Editing a minibinder against a stress responsive A/B barrel domain

The target was the stress responsive A/B barrel domain from Gammaproteobacteria.

Target sequence: MMKHIVLLQFKESLTAQEIKEAFILLEGLGKTIPQIKSFKCGKYDSNEGMNHGFEYGFEIEFDNAEDRDIYLFHPDHVAVAGKVIPLLKNGTDSLMAFDYDPTKGL

Starting binder: SLEALEELFEYLEDAVEYLIVLKRRLIRLGRRNGNGGSRRFRRYVRLFLESVPRVLRNFEEEYERILRNGGSSSSSSSQ

Co-folded model of the target and the binder:
Amino acid sequence: MMKHIVLLQFKESLTAQEIKEAFILLEGLGKTIPQIKSFKCGKYDSNEGMNHGFEYGFEIEFDNAEDRDIYLFHPDHVAVAGKVIPLLKNGTDSLMAFDYDPTKGL
Amino acid sequence: SLEALEELFEYLEDAVEYLIVLKRRLIRLGRRNGNGGSRRFRRYVRLFLESVPRVLRNFEEEYERILRNGGSSSSSSSQ
Repeated sequence: MMKHIVLLQFKESLTAQEIKEAFILLEGLGKTIPQIKSFKCGKYDSNEGMNHGFEYGFEIEFDNAEDRDIYLFHPDHVAVAGKVIPLLKNGTDSLMAFDYDPTKGL
Repeated sequence: SLEALEELFEYLEDAVEYLIVLKRRLIRLGRRNGNGGSRRFRRYVRLFLESVPRVLRNFEEEYERILRNGGSSSSSSSQ
């Protein structure tokens, strides 16, 4: 199993609707990339305030690291990423990715 | 307008930056496979090569969007 967690900081000028449309594009990848087993997304929801300006995120589950790499290089994913990254405050500096296998532990 | 051109250039810079990130990932994967000749590695290379034209089409679409929006916001809706 492989979890792919992505945190995003959008430009302040984007509306909630424009952000929602970006996540609709990301969720739509599950229709054309069979390696995507689960997609979930949401807004930061904590009074702790330790998100460093990353107000949104999504999580994708894959069967393994090889399927995650197929997704990363998939033309449909790259096309959607190429539409989403320009919406971020500071390009790829406003994208934090964290991938791990929760069945392996440390 | 100048603001629209600046937006377009920023879009291009972000898209190119992402391609560079993916290229670096691909290079790292090739080093782990030793000779870079594995079936899995060749599949990643093929996928990446198919992805590059998609980014260029995204840029072309963004340019066309900017031209449409900059050319006729109020005068064409006289109804």

Every structure and every effect on binding described here came from calculation, and none was measured in an experiment.

We began with p.Val21Ile, in the binder's first helix, and predicted affinity increased. Valine had only grazed the target's Thr92, whereas isoleucine rested against it, so the extra carbon probably filled a small gap. This candidate became the parent sequence, the one that subsequent edits were made on and compared with.

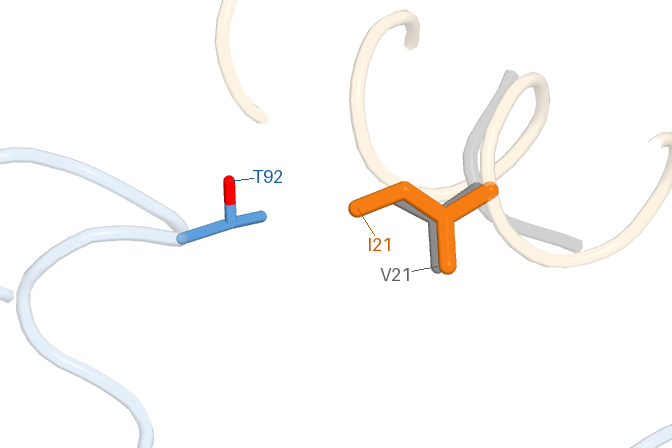
The edit p.Val21Ile beside target Thr92, with the old side chain gray, the new one orange and target residues blue. Here and below, any dashes link polar atoms that lie close in one sampled model; the text follows the consensus of the predictions, so the two can differ.

Next came p.Ser51Val, in the second helix, which scored far below the parent sequence. Serine had hydrogen-bonded to the backbone of target Phe73 and nestled against Val78. With valine, no reliable binding arrangement emerged. Valine is branched and has no hydroxyl, which suggested that this spot needed something small and polar.

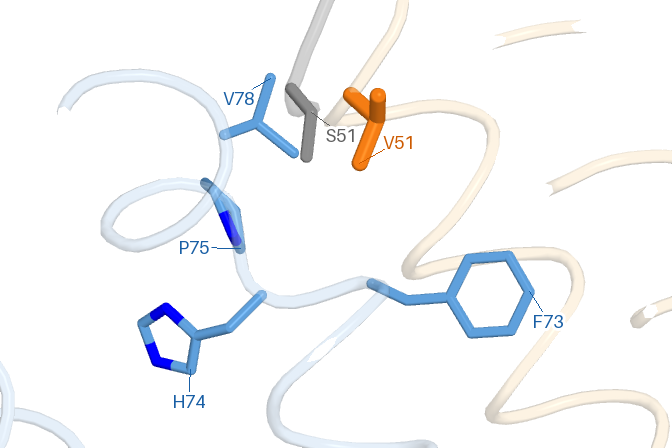
The edit p.Ser51Val with target Phe73, His74, Pro75 and Val78.

The combination of p.Glu10Thr, p.Leu26Phe, p.Arg40Phe and p.Ser51Asp was strongly disfavored by the calculation, and the binder could not be placed with confidence. The edits removed a salt bridge to target Glu66, enlarged a side chain touching Phe73, and replaced the serine's hydroxyl with a carboxylate, which normally cannot donate a hydrogen bond. Any of these might have contributed.

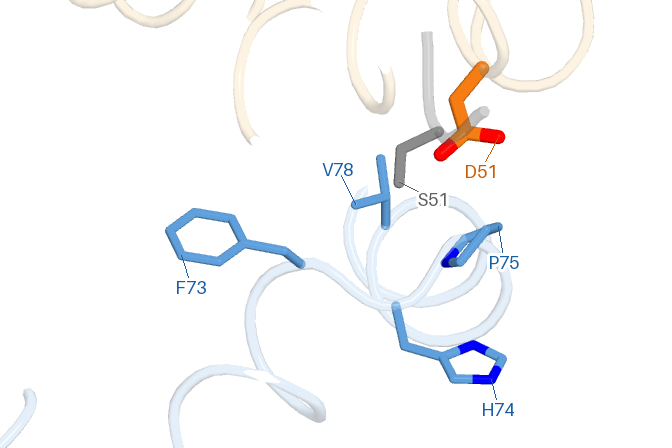
The edit p.Ser51Asp with target Phe73, His74, Pro75 and Val78.

With p.Glu17Tyr, p.Leu22Ala, p.Tyr44Met and p.Phe48Ile, predicted affinity decreased sharply. Binder Glu17 had hydrogen-bonded to target Thr92, and the other three residues had all touched target Phe73. No dependable complex was found. Trimming several neighbors of that ring at once was a plausible cause, though no single edit could be blamed.

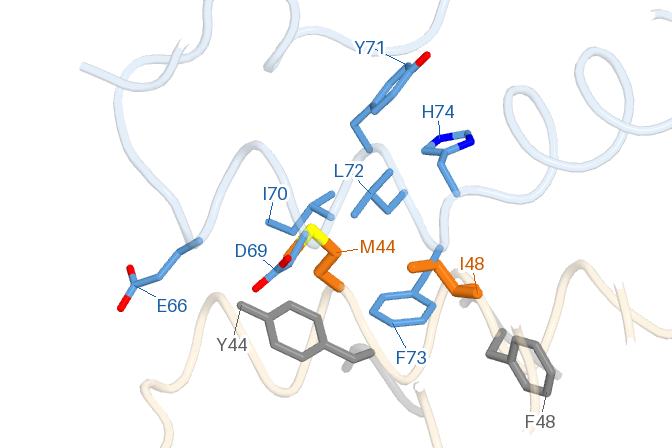
The edits p.Tyr44Met and p.Phe48Ile laid onto the parent sequence's pose, near target Asp69, Ile70 and Phe73.

The pair p.Asp14Leu and p.Leu29Ile, both in the first helix, scored above the parent sequence. Aspartate had lain against the target's nonpolar Ile85 and Pro86, and leucine kept the Pro86 contact without bringing a charge to it. Ile29 still touched target Phe73, while binder Tyr44 gained a hydrogen bond to the backbone of target Glu66. Removing the charge may have helped, but the edits were not separated. Both were carried forward.

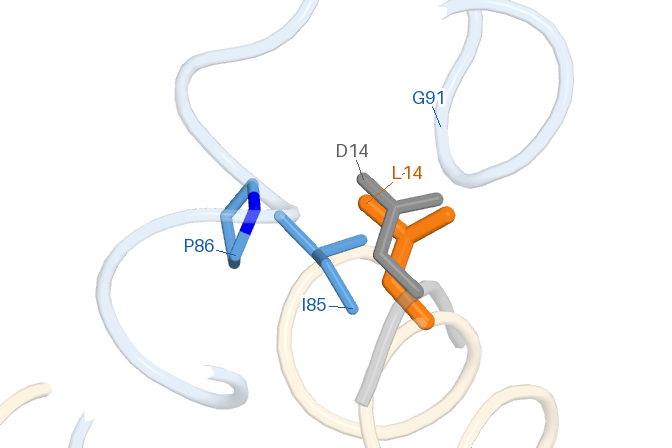
The edit p.Asp14Leu with target Ile85, Pro86 and Gly91.

For p.Leu47Phe, in the second helix, predicted affinity decreased. The ring kept leucine's contacts with target Ile70 and Phe73 and reached His74 and Pro75 too. Across on the first helix, however, binder Tyr18 left target His77, and binder Arg25 lost its salt bridge to Asp69. Local bulk had apparently been gained at the expense of the other helix's fit.

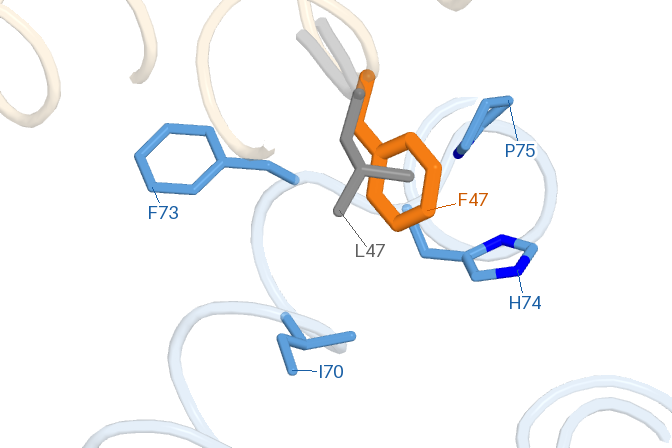
The edit p.Leu47Phe with target Ile70, Phe73, His74 and Pro75.

A candidate carrying p.Leu14Phe and p.Arg40Lys scored far below the parent sequence. Phenylalanine spread from target Pro86 onto Ile85 and Gly91. Lysine stayed beside target Glu66 but, despite its positive charge, did not keep the salt bridge. Elsewhere, binder Glu10 paired with target Lys11, and binder Asn58 left target Lys83. These mixed changes did not readily explain so large a drop.

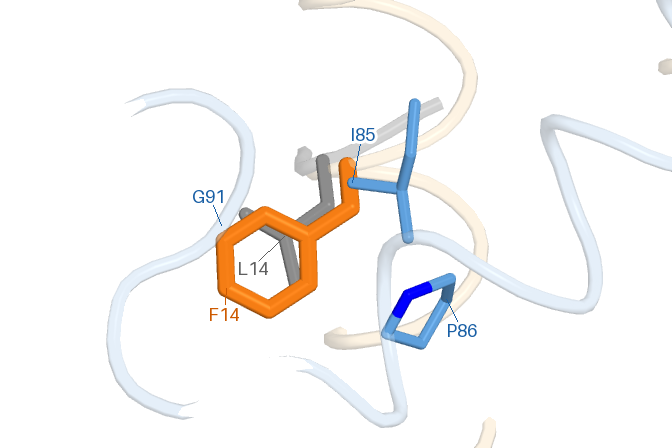
The edit p.Leu14Phe with target Ile85, Pro86 and Gly91.

On its own, p.Leu26Phe was disfavored by the calculation. The new ring still met target Phe73, but the binder shifted. Its Tyr18 traded target His77 for Val78, its Leu22 lost Val78, and its Arg32 replaced Arg25 near the like-charged target Arg68. The space around Phe73 seemed to suit leucine better than another ring.

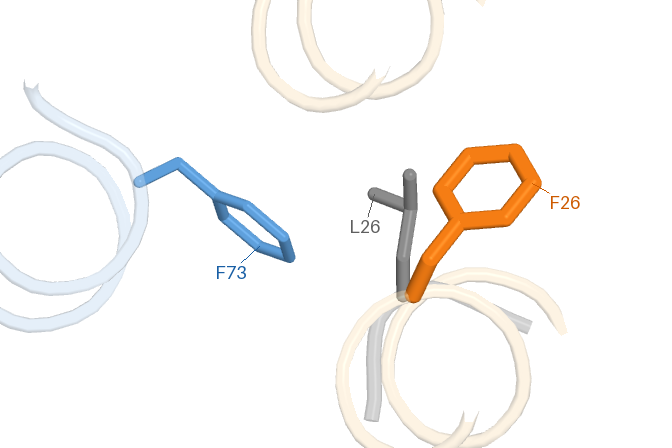
The edit p.Leu26Phe beside target Phe73.

Then came p.Pro53Ala, which the calculation favored. Neither residue made lasting contact with the target. Binder Ser51 gained a contact with target Pro75, but binder Leu22 left target Val78, and binder Arg54 and Asn58 left Ala79, so the contacts offered no clear explanation. Proline lacks the backbone hydrogen that a helix uses for bonding, and alanine may have steadied the second helix. The edit joined the parent sequence.

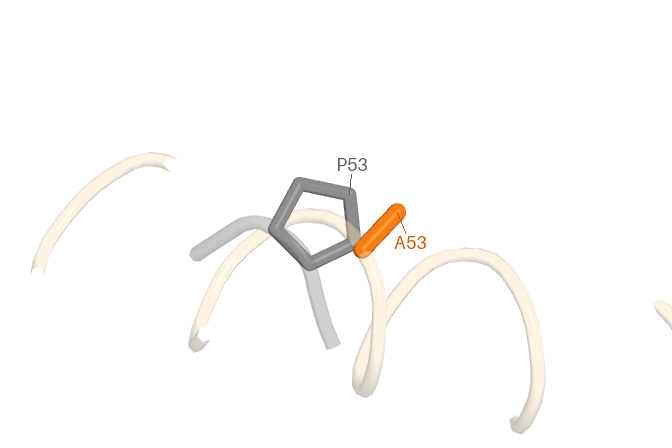
The edit p.Pro53Ala, with no target residue near enough to be drawn.

Predicted affinity fell steeply with p.Leu22Phe and p.Leu47Pro. Binder Leu22 had touched target Leu72 and Phe73, and binder Leu47 had touched Ile70 and Phe73. The candidate had no convincing docked position. A larger ring might have crowded the interface, and a proline might have disrupted the second helix.

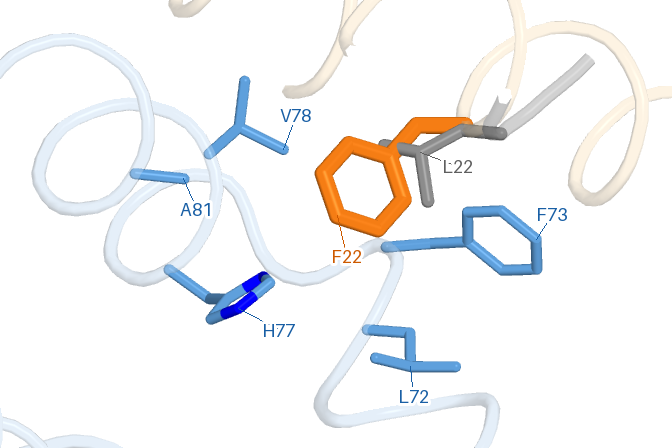
The edit p.Leu22Phe with target Leu72, Phe73, His77, Val78 and Ala81.

The calculation heavily disfavored p.Tyr18Arg with p.Leu22Val, leaving the binder's placement uncertain. Tyrosine had hydrogen-bonded to target His77 and covered Ala81 and Ile85. Arginine would bring a charge to that largely nonpolar patch, while valine would have less reach toward target Leu72 and Phe73. Either could have undermined the fit.

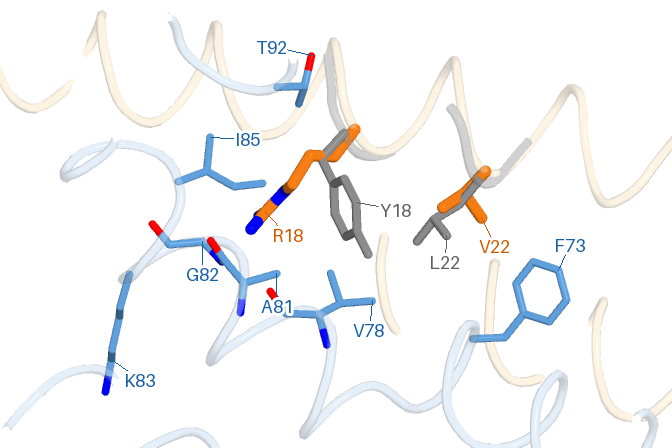
The edits p.Tyr18Arg and p.Leu22Val laid onto the parent sequence's pose, near target Phe73, Val78, Ala81 and Ile85.

Another pairing, p.Tyr18Met and p.Ser51Lys, scored far below the parent sequence and yielded no trustworthy complex. Methionine could not reproduce tyrosine's hydroxyl bond to target His77, and lysine put a long, charged chain where serine had fitted among target Phe73, Pro75 and Val78. The earlier valine result made position 51 a likely culprit, without proving it.

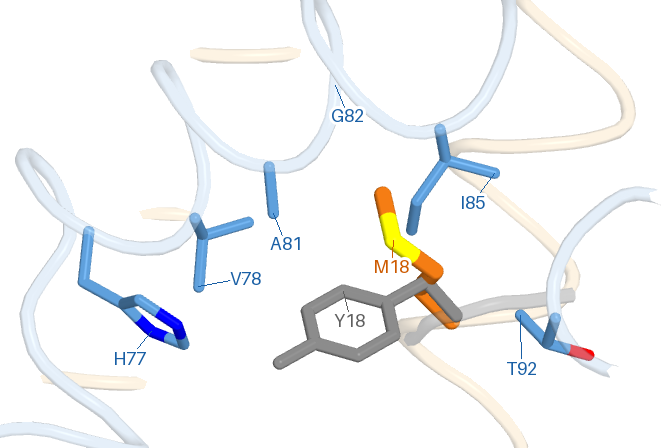
The edit p.Tyr18Met laid onto the parent sequence's pose, near target His77, Val78, Ala81 and Ile85.

With p.Tyr11Ala, p.Arg40Thr, p.Tyr44Leu and p.Glu61Arg, predicted affinity increased. Alanine still touched target Pro86, and threonine replaced the salt bridge to target Glu66 with a hydrogen bond. Leucine stayed against target Asp69 and Ile70, giving up tyrosine's contact with Phe73 and its bond to the Glu66 backbone. Position 61 stayed off the interface, and binder Tyr18 lost its hydrogen bond to target His77. The credit could not be divided, but those lost interactions were evidently dispensable here. All four edits entered the parent sequence.

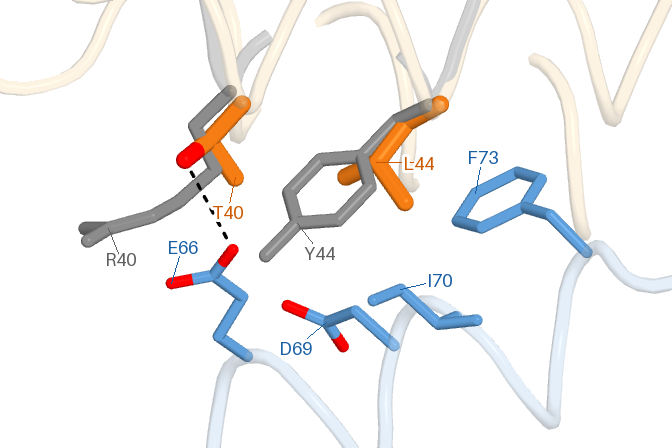
The edits p.Tyr44Leu and p.Arg40Thr with target Glu66, Asp69, Ile70 and Phe73.

The candidate with p.Glu17Asp and p.Ser77Leu scored about level with the parent sequence. Binder position 17, in the first helix, no longer made steady target contact, and binder position 77 lay in the tail. Neither replacement engaged the target, and neither was kept.

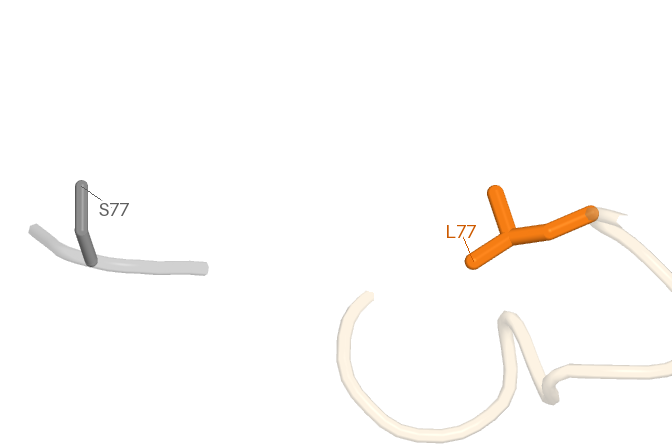
The edit p.Ser77Leu, with the old binder laid onto the new pose and no target residue near enough to be drawn.

For p.Arg39Pro, predicted affinity was essentially unchanged. Neither side chain held a contact with the target. The position lay near the start of the second helix, where proline is usually easier to accommodate than in the middle. The parent sequence stayed as it was.

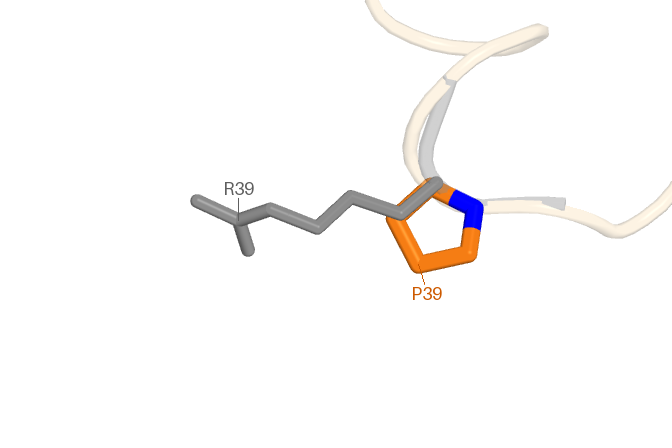
The edit p.Arg39Pro, with no target residue near enough to be drawn.

The set p.Leu14Phe, p.Tyr18Met, p.Arg25Asn and p.Leu44Ile was disfavored by the calculation. Phenylalanine touched target Ile85 and Pro86, as leucine by then did, and methionine exchanged target His77 for Val78. Asparagine removed a like-charge encounter with target Arg68, but also the salt bridge to Asp69 and the contact with Leu72. Isoleucine moved from target Asp69 and Ile70 to Phe73. These losses may have added up, though none was isolated.

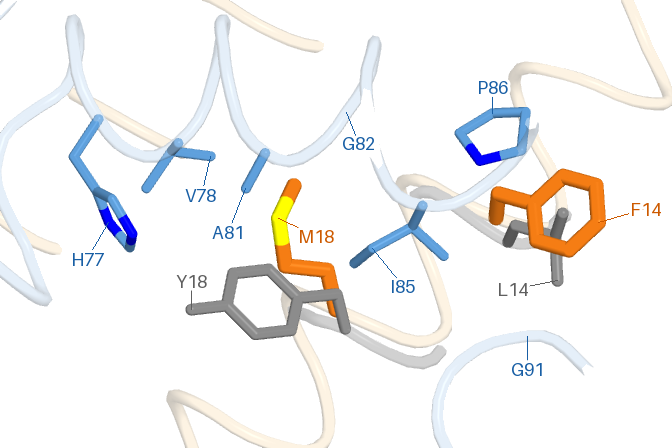
The edits p.Tyr18Met and p.Leu14Phe with target His77, Val78, Ala81, Ile85 and Pro86.

The best design overall therefore carried p.Tyr11Ala, p.Asp14Leu, p.Val21Ile, p.Leu29Ile, p.Arg40Thr, p.Tyr44Leu, p.Pro53Ala and p.Glu61Arg. It scored far above the starting binder, with a confidently predicted interface.

Final binder: SLEALEELFEALELAVEYLIILKRRLIRIGRRNGNGGSRTFRRLVRLFLESVARVLRNFEREYERILRNGGSSSSSSSQ

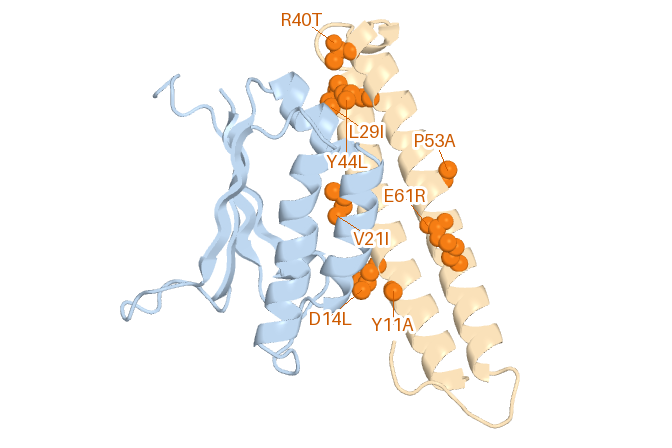
The whole final complex, with the target pale blue, the binder pale orange and side chains that differ from the start as orange spheres.

So what did this target want? The predictions favored a nonpolar cradle around its Phe73, formed by binder Leu22, Leu26, Ile29, Leu47 and Phe48 together with Arg25, while Leu44 and Leu47 covered target Ile70. Further along, they favored binder Tyr18 over target His77, Ala81 and Ile85, leucine at 14 against Ile85 and Pro86, and isoleucine at 21 against Thr92. Alanine sufficed at 11.

Among polar residues, the clearest predicted preference was for serine at binder position 51, bonded to the target's Phe73 backbone. The best design also met the target's acidic residues, with salt bridges from binder Arg25 to Asp69 and Arg54 to Asp76, and a hydrogen bond from Thr40 to Glu66.

The calculation disfavored phenylalanine at 26 or 47, and proline within the second helix at 53. Every candidate that replaced Ser51, Tyr18 or Leu22, or put phenylalanine at 14, also scored lower, although of these only p.Ser51Val was tested alone. Overall, the predictions favored unbroken helices and side chains sized to their space over bigger ones that touched more of the target.